Student: What are we starting from?

Tutor: A 92-residue minibinder and its target, a bacterial STAS domain-containing protein. Every structure and outcome here comes from computation, with nothing measured in an assay.

Student: I have the target as: MVSITCEEHDGVIVMSVDGEFFLDSIDYAEEMWKKQVAKRPKVIGINCKNIKFVDSSAIGILVKFLHSAMRAHIEMIIYDLSGTILNVFKTAKLGNFFNIMNGKQFEKIYLQQGRRGPHKK

And the starting binder as: SVRPDPRVMRLMIRSLERVKPKVSGEKKKEVEELIEIVKKVAADNFTADDMMKLLLGFHELAEEFPEMKEAWHKFLDALKKFALRKIAAANQ

Predicted structure:
């Protein structure tokens, strides 16, 4: 069973995926993705930290999301991706298309309000 | 050398061939292009753009033609197995 939650941070949306991602999760994930794209964010981060299991179906859906993000001029970031799926991306030569990082990097670059200079809001 | 499972690659080509007469015009040309890309993947002689086109195009066809879903799922599993075997070979 999978749960997807979305949080907005000033033009950055974080889609957090929790639980087990199988073939039957695809329609739910696509529905959630479309809702976020409709909000016209600058960045969508896909948080993979709490995925307990993911089968190879995630490869297909991530490629589809990337293509969607490119058409919408949205920067898609994947973070804390499992080693199994990451290895597939490297072997399939998809690594240059995806921006993949760890969660601390993502938070520092896209979410960190340690950029306090402009705002104390 | 390490290559994707040839039985799965043949299954993909057969699935695309069965669908080709069920589509017309531009879509038929797309199916023909995907068949050629599968041959490149089977030979471990493909570009990043080839793989992106194959993944997107085959997935869209499998959504439209349920008879292609088995080949699609086996392809994704074959990519995973191919990646595991390539990593194992590189770590010797």

How does it sit?

Tutor: Mainly on its helices 3 and 4. From the loop before helix 3, F46 touches the target's A92 and K93. Helix 3 lays M51, M52, L55 and L56 across a largely nonpolar patch including the target's V63, L94 and F97. Helix 4 runs past the target's S56, I59, V88 and T91. This design is our baseline until a variant beats it.

Student: How does the variant with A48->Y and M51->V stack up against the baseline?

Tutor: Far behind on predicted binding. Binder A48 rests on the target's K93, and M51 on its A92 and L94. The variant has no reliable placement, so I can only suggest that tyrosine crowds its spot or valine lacks reach.

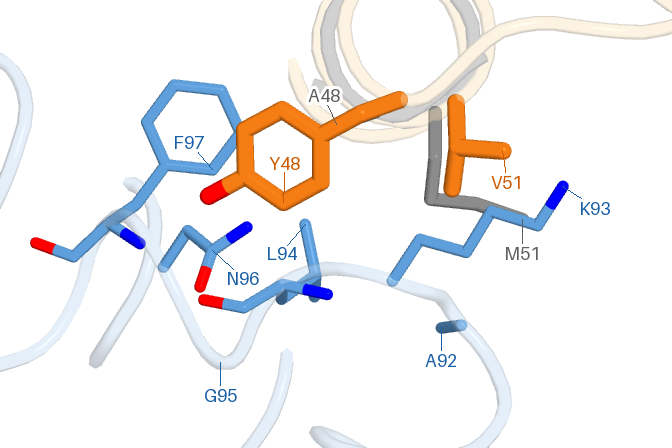
A48->Y and M51->V laid onto the baseline pose near target A92, K93 and L94, with old side chains gray, new ones orange and target residues blue. The close-ups each come from a single predicted structure, whose polar contacts are dashed; some don't hold up in repeat predictions, and the text doesn't count them.

Student: What is the expected affinity change with D77->N and K80->P?

Tutor: A decrease. Binder position 77 goes from grazing the target's S56 to a backbone hydrogen bond with it, and L76 gains one too while leaving target I59. Position 80 keeps target V88 and trades T84 for S56. Proline tends to distort helices, which may outweigh the new bonds.

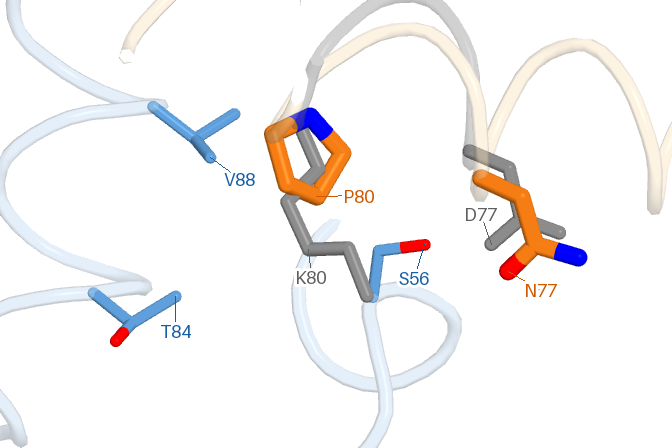
D77->N and K80->P beside target S56, T84 and V88.

Student: Tell me plainly whether L55->Y with E63->D helps or harms.

Tutor: It harms predicted binding badly, leaving the pose uncertain. Binder L55 lies against the target's V63 and L94, nonpolar company for a tyrosine hydroxyl. Binder E63 forms a salt bridge with target K64, which the shorter aspartate might struggle to reach.

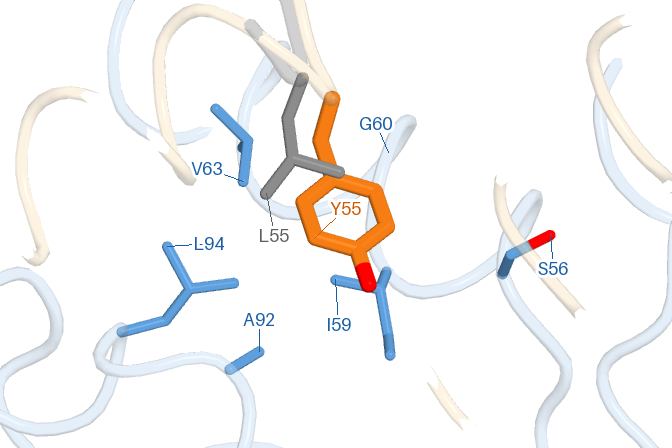
L55->Y near target I59, V63 and L94.

Student: Is L56->N with L76->W harmful or helpful?

Tutor: Very harmful, apparently, with no trustworthy complex predicted. Binder L56 covers the target's V63 and H67, and L76 its S56 and I59. Asparagine gives up nonpolar surface while tryptophan demands more room, and either could be responsible.

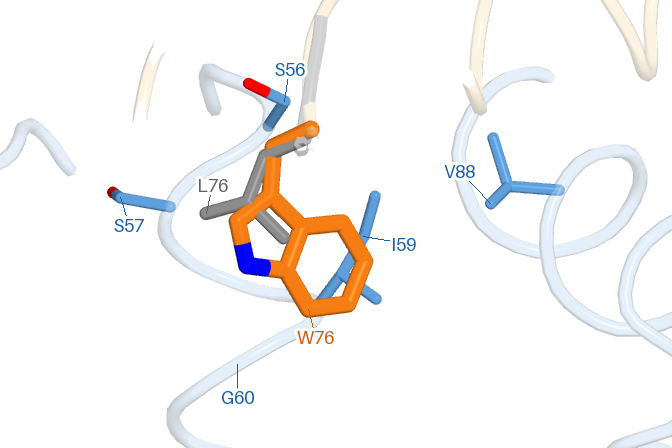
L76->W laid onto the baseline pose near target S56, I59 and G60.

Student: Say what L76->E and L79->A do to the interaction.

Tutor: They are predicted to loosen it greatly, and the docking becomes unclear. Glutamate would bring a charge beside the target's I59, where leucine fits chemically. Binder L79 only brushes target V88, though shrinking it could also disturb the binder's own packing.

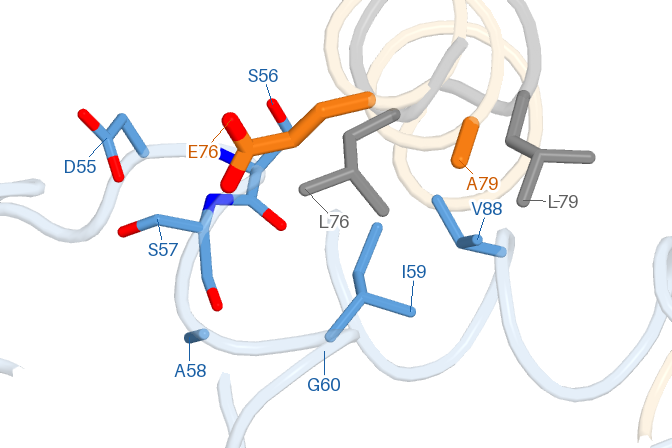
L76->E and L79->A laid onto the baseline pose near target S56, I59 and V88.

Student: Do T47->S and M51->F strengthen binding?

Tutor: No, predicted binding gets much weaker, with no settled pose. Binder T47 hardly meets the target's K93, so I suspect position 51 more. A rigid ring may not fit against target A92 and L94 as flexible methionine does.

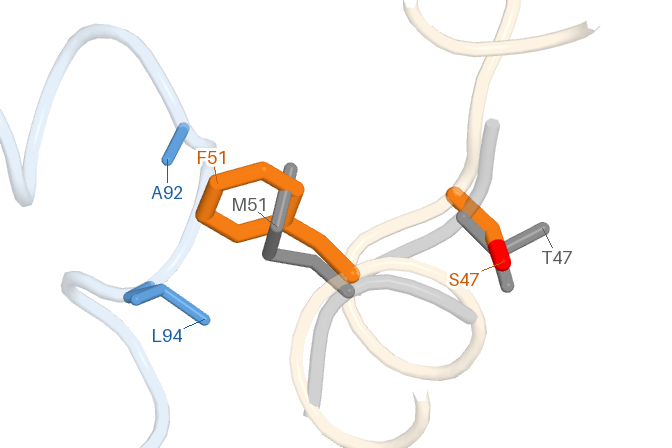
T47->S and M51->F near target A92 and L94.

Student: How does A48->L with L55->F compare with the baseline?

Tutor: It is predicted to fall far behind, and can't be placed with confidence. Both swaps add nonpolar bulk, one by the target's K93 and one by its V63 and L94. Shape may matter here as much as greasiness.

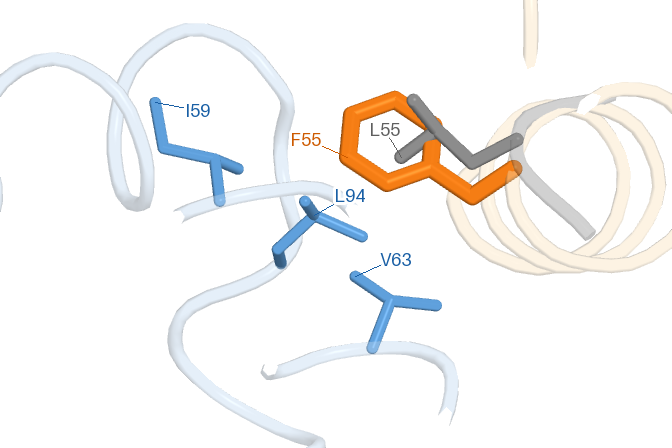
L55->F near target I59, V63 and L94.

Student: What affinity change is expected from M52->V and F82->L?

Tutor: A large decrease, without a dependable pose. Binder M52 reaches the target's F97, and F82 leans on its T91. Both replacements are smaller and might leave those surfaces uncovered.

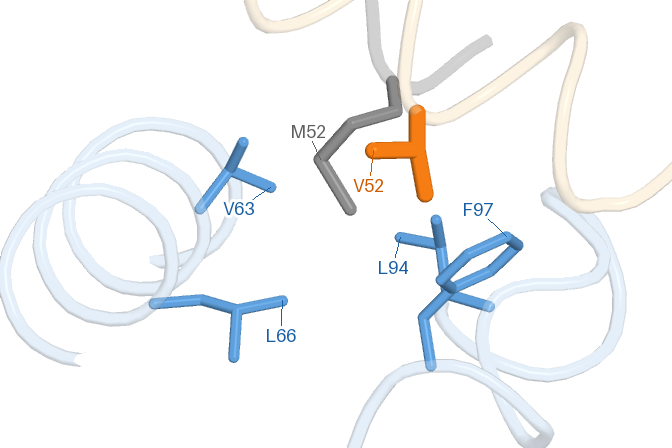
M52->V near target V63, L94 and F97.

Student: Plainly, does L56->I with A83->L help or harm?

Tutor: It does serious harm in the prediction. Binder I56 keeps the target's V63 and H67. L83 adds target A92 to alanine's partners, V88 and T91, and binder I87 picks up those two as well. But binder F46 and M51 lose target A92, and L76 loses target I59. Perhaps the larger residue at 83 displaces its neighbours.

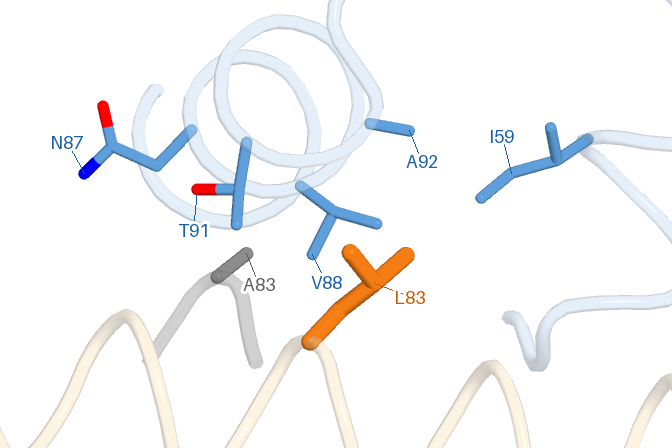
A83->L beside target V88, T91 and A92.

Student: Is L76->Y with L79->F helpful or harmful?

Tutor: Strongly harmful, by the prediction, which finds no convincing arrangement. Aromatic rings replace the leucines facing the target's S56, I59 and V88, and may be too bulky for helix 4 to lie close.

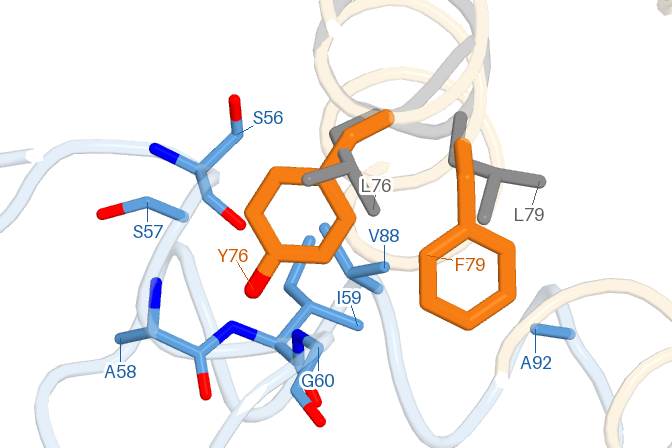
L76->Y and L79->F laid onto the baseline pose near target S56, I59 and V88.

Student: What do F82->M and A83->L do to the interaction?

Tutor: They loosen the modelled interaction sharply, and its geometry is unresolved. Both binder positions normally touch the target's T91. Leucine at 83 has now fared badly with different partners, which suggests a snug spot without proving it.

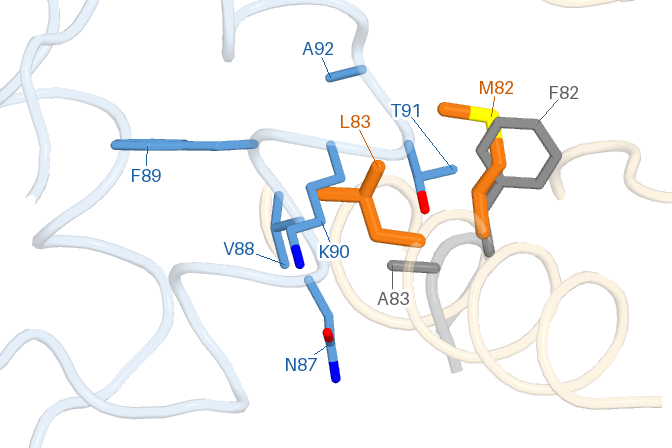
F82->M and A83->L laid onto the baseline pose near target V88, T91 and A92.

Student: Do A48->P and L76->M strengthen binding?

Tutor: No, predicted binding stays about the same, so the baseline stands. Binder P48 keeps the target's K93 and adds F97, and proline is usually easier to accommodate at a helix's start, as here. M76 retains target S56 and I59, plausibly because methionine resembles leucine in size and character.

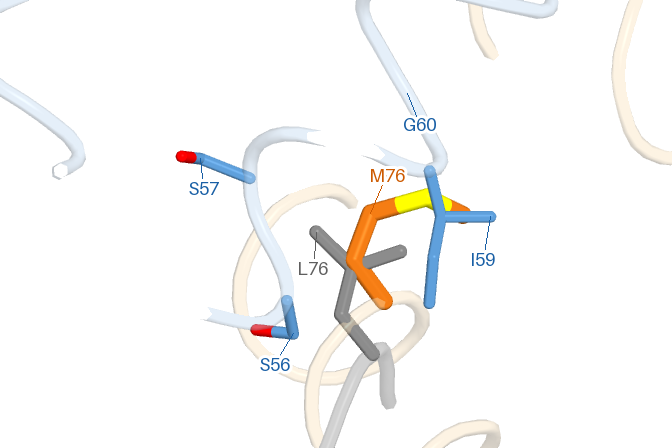
L76->M beside target S56, I59 and G60.

Student: How does the variant with F46->Y and M52->R stack up?

Tutor: Far ahead on predicted binding, and both swaps enter the baseline. Binder Y46 keeps its packing and backbone hydrogen bond with the target's K93, and now hydrogen-bonds to the backbone of target A92. R52 still lies on target F97; arginine's long chain and flat, charged tip can suit an aromatic ring.

The pose also shifts. Binder L55 moves from target V63 to F97, and L56 gains target M70 and F97, while binder A48 leaves target K93 and M51 leaves target A92. Fuller coverage of F97 may explain the gain, but neither swap can claim it alone.

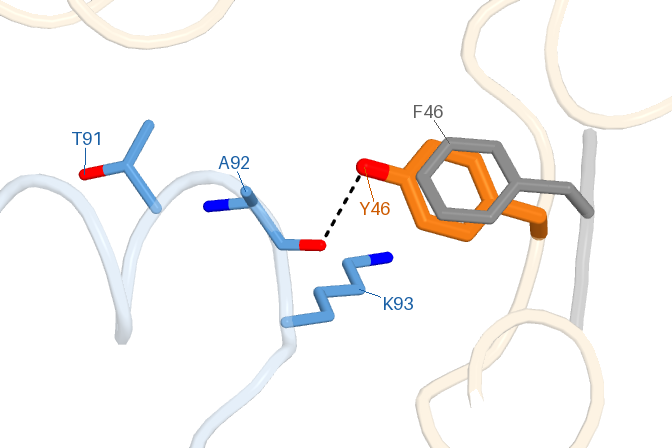
F46->Y beside target T91, A92 and K93.

Student: From that baseline, what affinity change is expected with L55->K and K86->R?

Tutor: A steep decrease, with no credible pose. Lysine would put a charge where binder L55 covers the target's F97, beside R52, which is also positive. That seems a likelier cause than the conservative swap facing target T91.

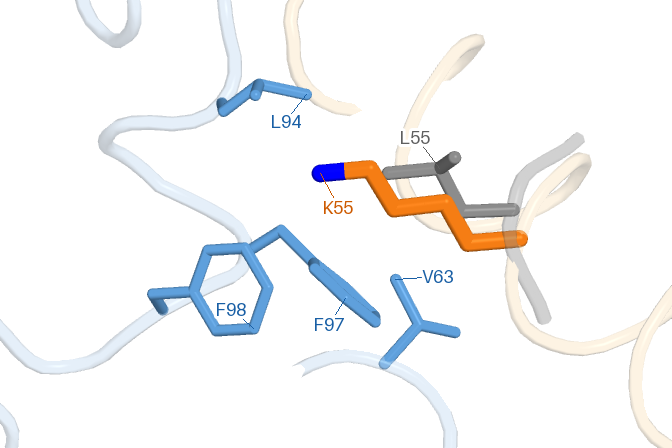
L55->K laid onto the baseline pose near target V63, L94 and F97.

Student: Tell me whether L76->Y with L79->I helps or harms.

Tutor: It harms predicted binding severely, and the placement is doubtful. Binder L76 now only skims the target's S56, I59 and G60, while L79 sits on target A92. Tyrosine may still be too large, or isoleucine's branching may spoil the fit.

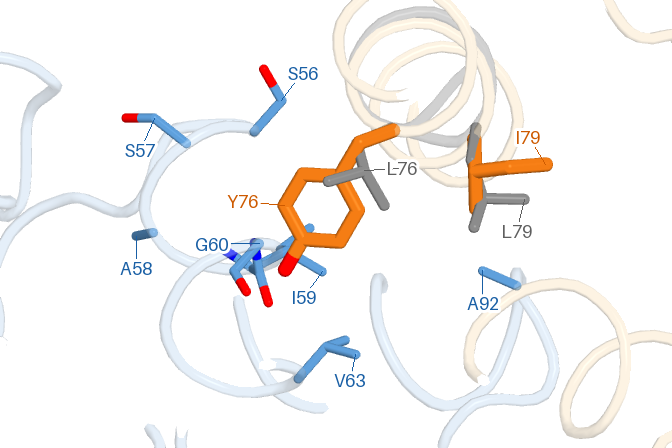
L76->Y and L79->I laid onto the baseline pose near target S56, I59 and A92.

Student: Is L76->S with K80->A harmful or helpful?

Tutor: Very harmful, apparently; no clear complex is predicted. Binder K80 now lies against the target's D55, and alanine removes both its reach and its complementary charge. With position 76 shrunk too, helix 4 may offer too little surface.

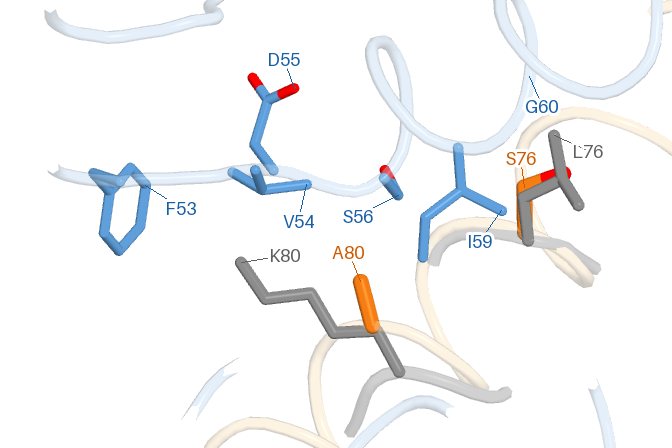
L76->S and K80->A laid onto the baseline pose near target D55, S56 and I59.

Student: Say what W72->F and I87->L do to the interaction.

Tutor: They loosen it greatly in the prediction. Binder W72 rests on the target's V63, whereas the smaller F72 holds no lasting contact. Binder L87 keeps target N87 and V88 but loses T91. Both swaps are chemically mild, yet each gives up packing.

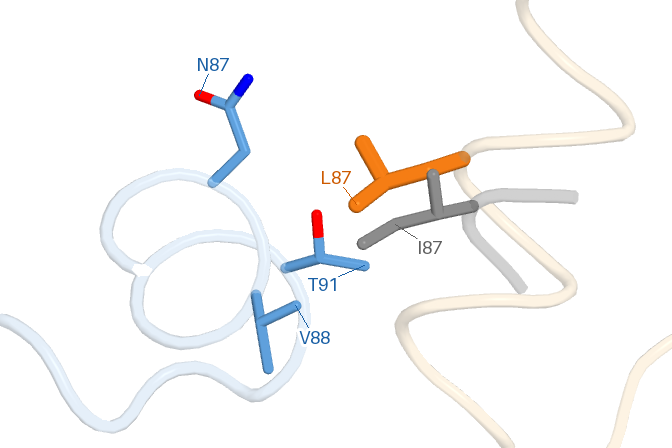
I87->L beside target N87, V88 and T91.

Student: Do M51->F and L79->A strengthen binding?

Tutor: No, expected binding is far weaker, and the binder finds no definite position. Its M51 touches the target's L94, and its L79 the target's A92. A ring may fit poorly at the former, and alanine may fall short at the latter.

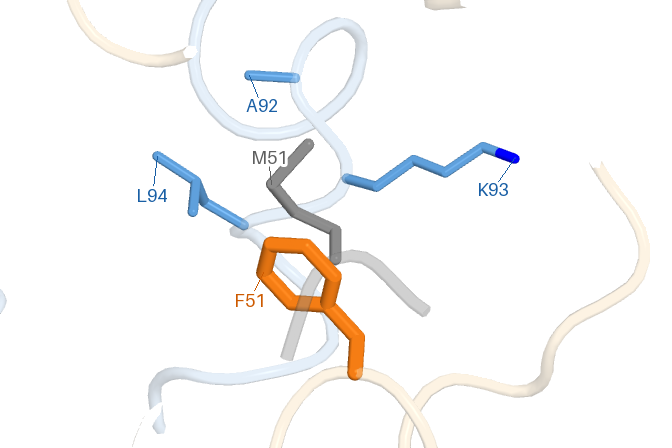
M51->F near target A92, K93 and L94.

Student: How does Y46->F with K80->L compare with the baseline?

Tutor: Ahead on predicted binding, so both swaps are kept. Binder F46 still touches the target's K93, but tyrosine's hydrogen bonds are gone. L80 keeps target D55 and adds S56 and I59. Binder M51 moves from target L94 to K93, and L84 leaves target V88. Leucine's nonpolar contact with I59 is a plausible source of the gain, though it isn't isolated.

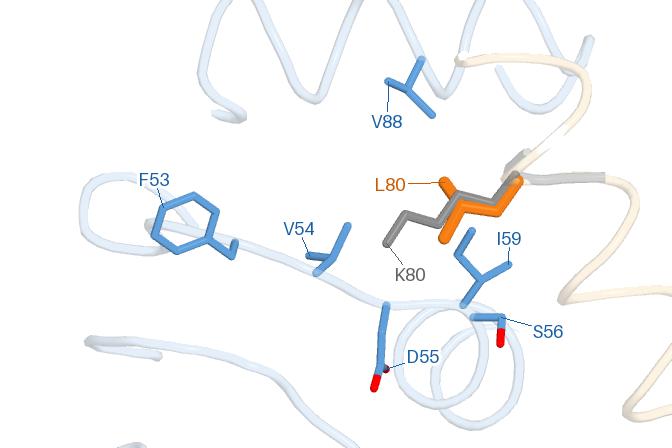
K80->L beside target D55, S56 and I59.

Student: Which design comes out best?

Tutor: That one, with a confidently modelled interface and predicted binding far above the start. Since position 46 is phenylalanine again, its net swaps are M52->R and K80->L: SVRPDPRVMRLMIRSLERVKPKVSGEKKKEVEELIEIVKKVAADNFTADDMRKLLLGFHELAEEFPEMKEAWHKFLDALLKFALRKIAAANQ

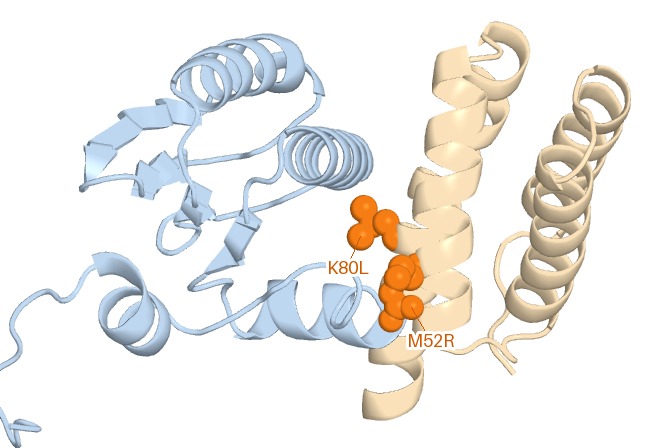
The whole final complex, target pale blue and binder pale orange, with side chains that differ from the start as orange spheres.

Student: So what does this target want from a binder?

Tutor: The predictions favor covering the target's F97 with arginine at binder position 52 and leucines at 55 and 56, the last also reaching target M70. Binder H59 lies along target V63 and K64 and hydrogen-bonds to H67, while W72 supplies a large ring against target V63. Binder F46 and M51 meet target K93, and the tyrosine hydroxyl at 46 appears dispensable.

Along helix 4, they favor leucine at 80 against the target's D55, S56 and I59, leucine at 79 on target A92, a small alanine at 83 by target T91 and A92, and isoleucine at 87 on target N87, V88 and T91. Binder position 76 seems to suit a medium nonpolar chain, with methionine tolerated in the starting pose.

They disfavor rings at binder positions 51, 55 and 76, charged or small polar residues at 76, lysine at 55, alanine at 79, proline at 80 and extra bulk at 83. All the swaps came in pairs, so these preferences for single positions remain inferences.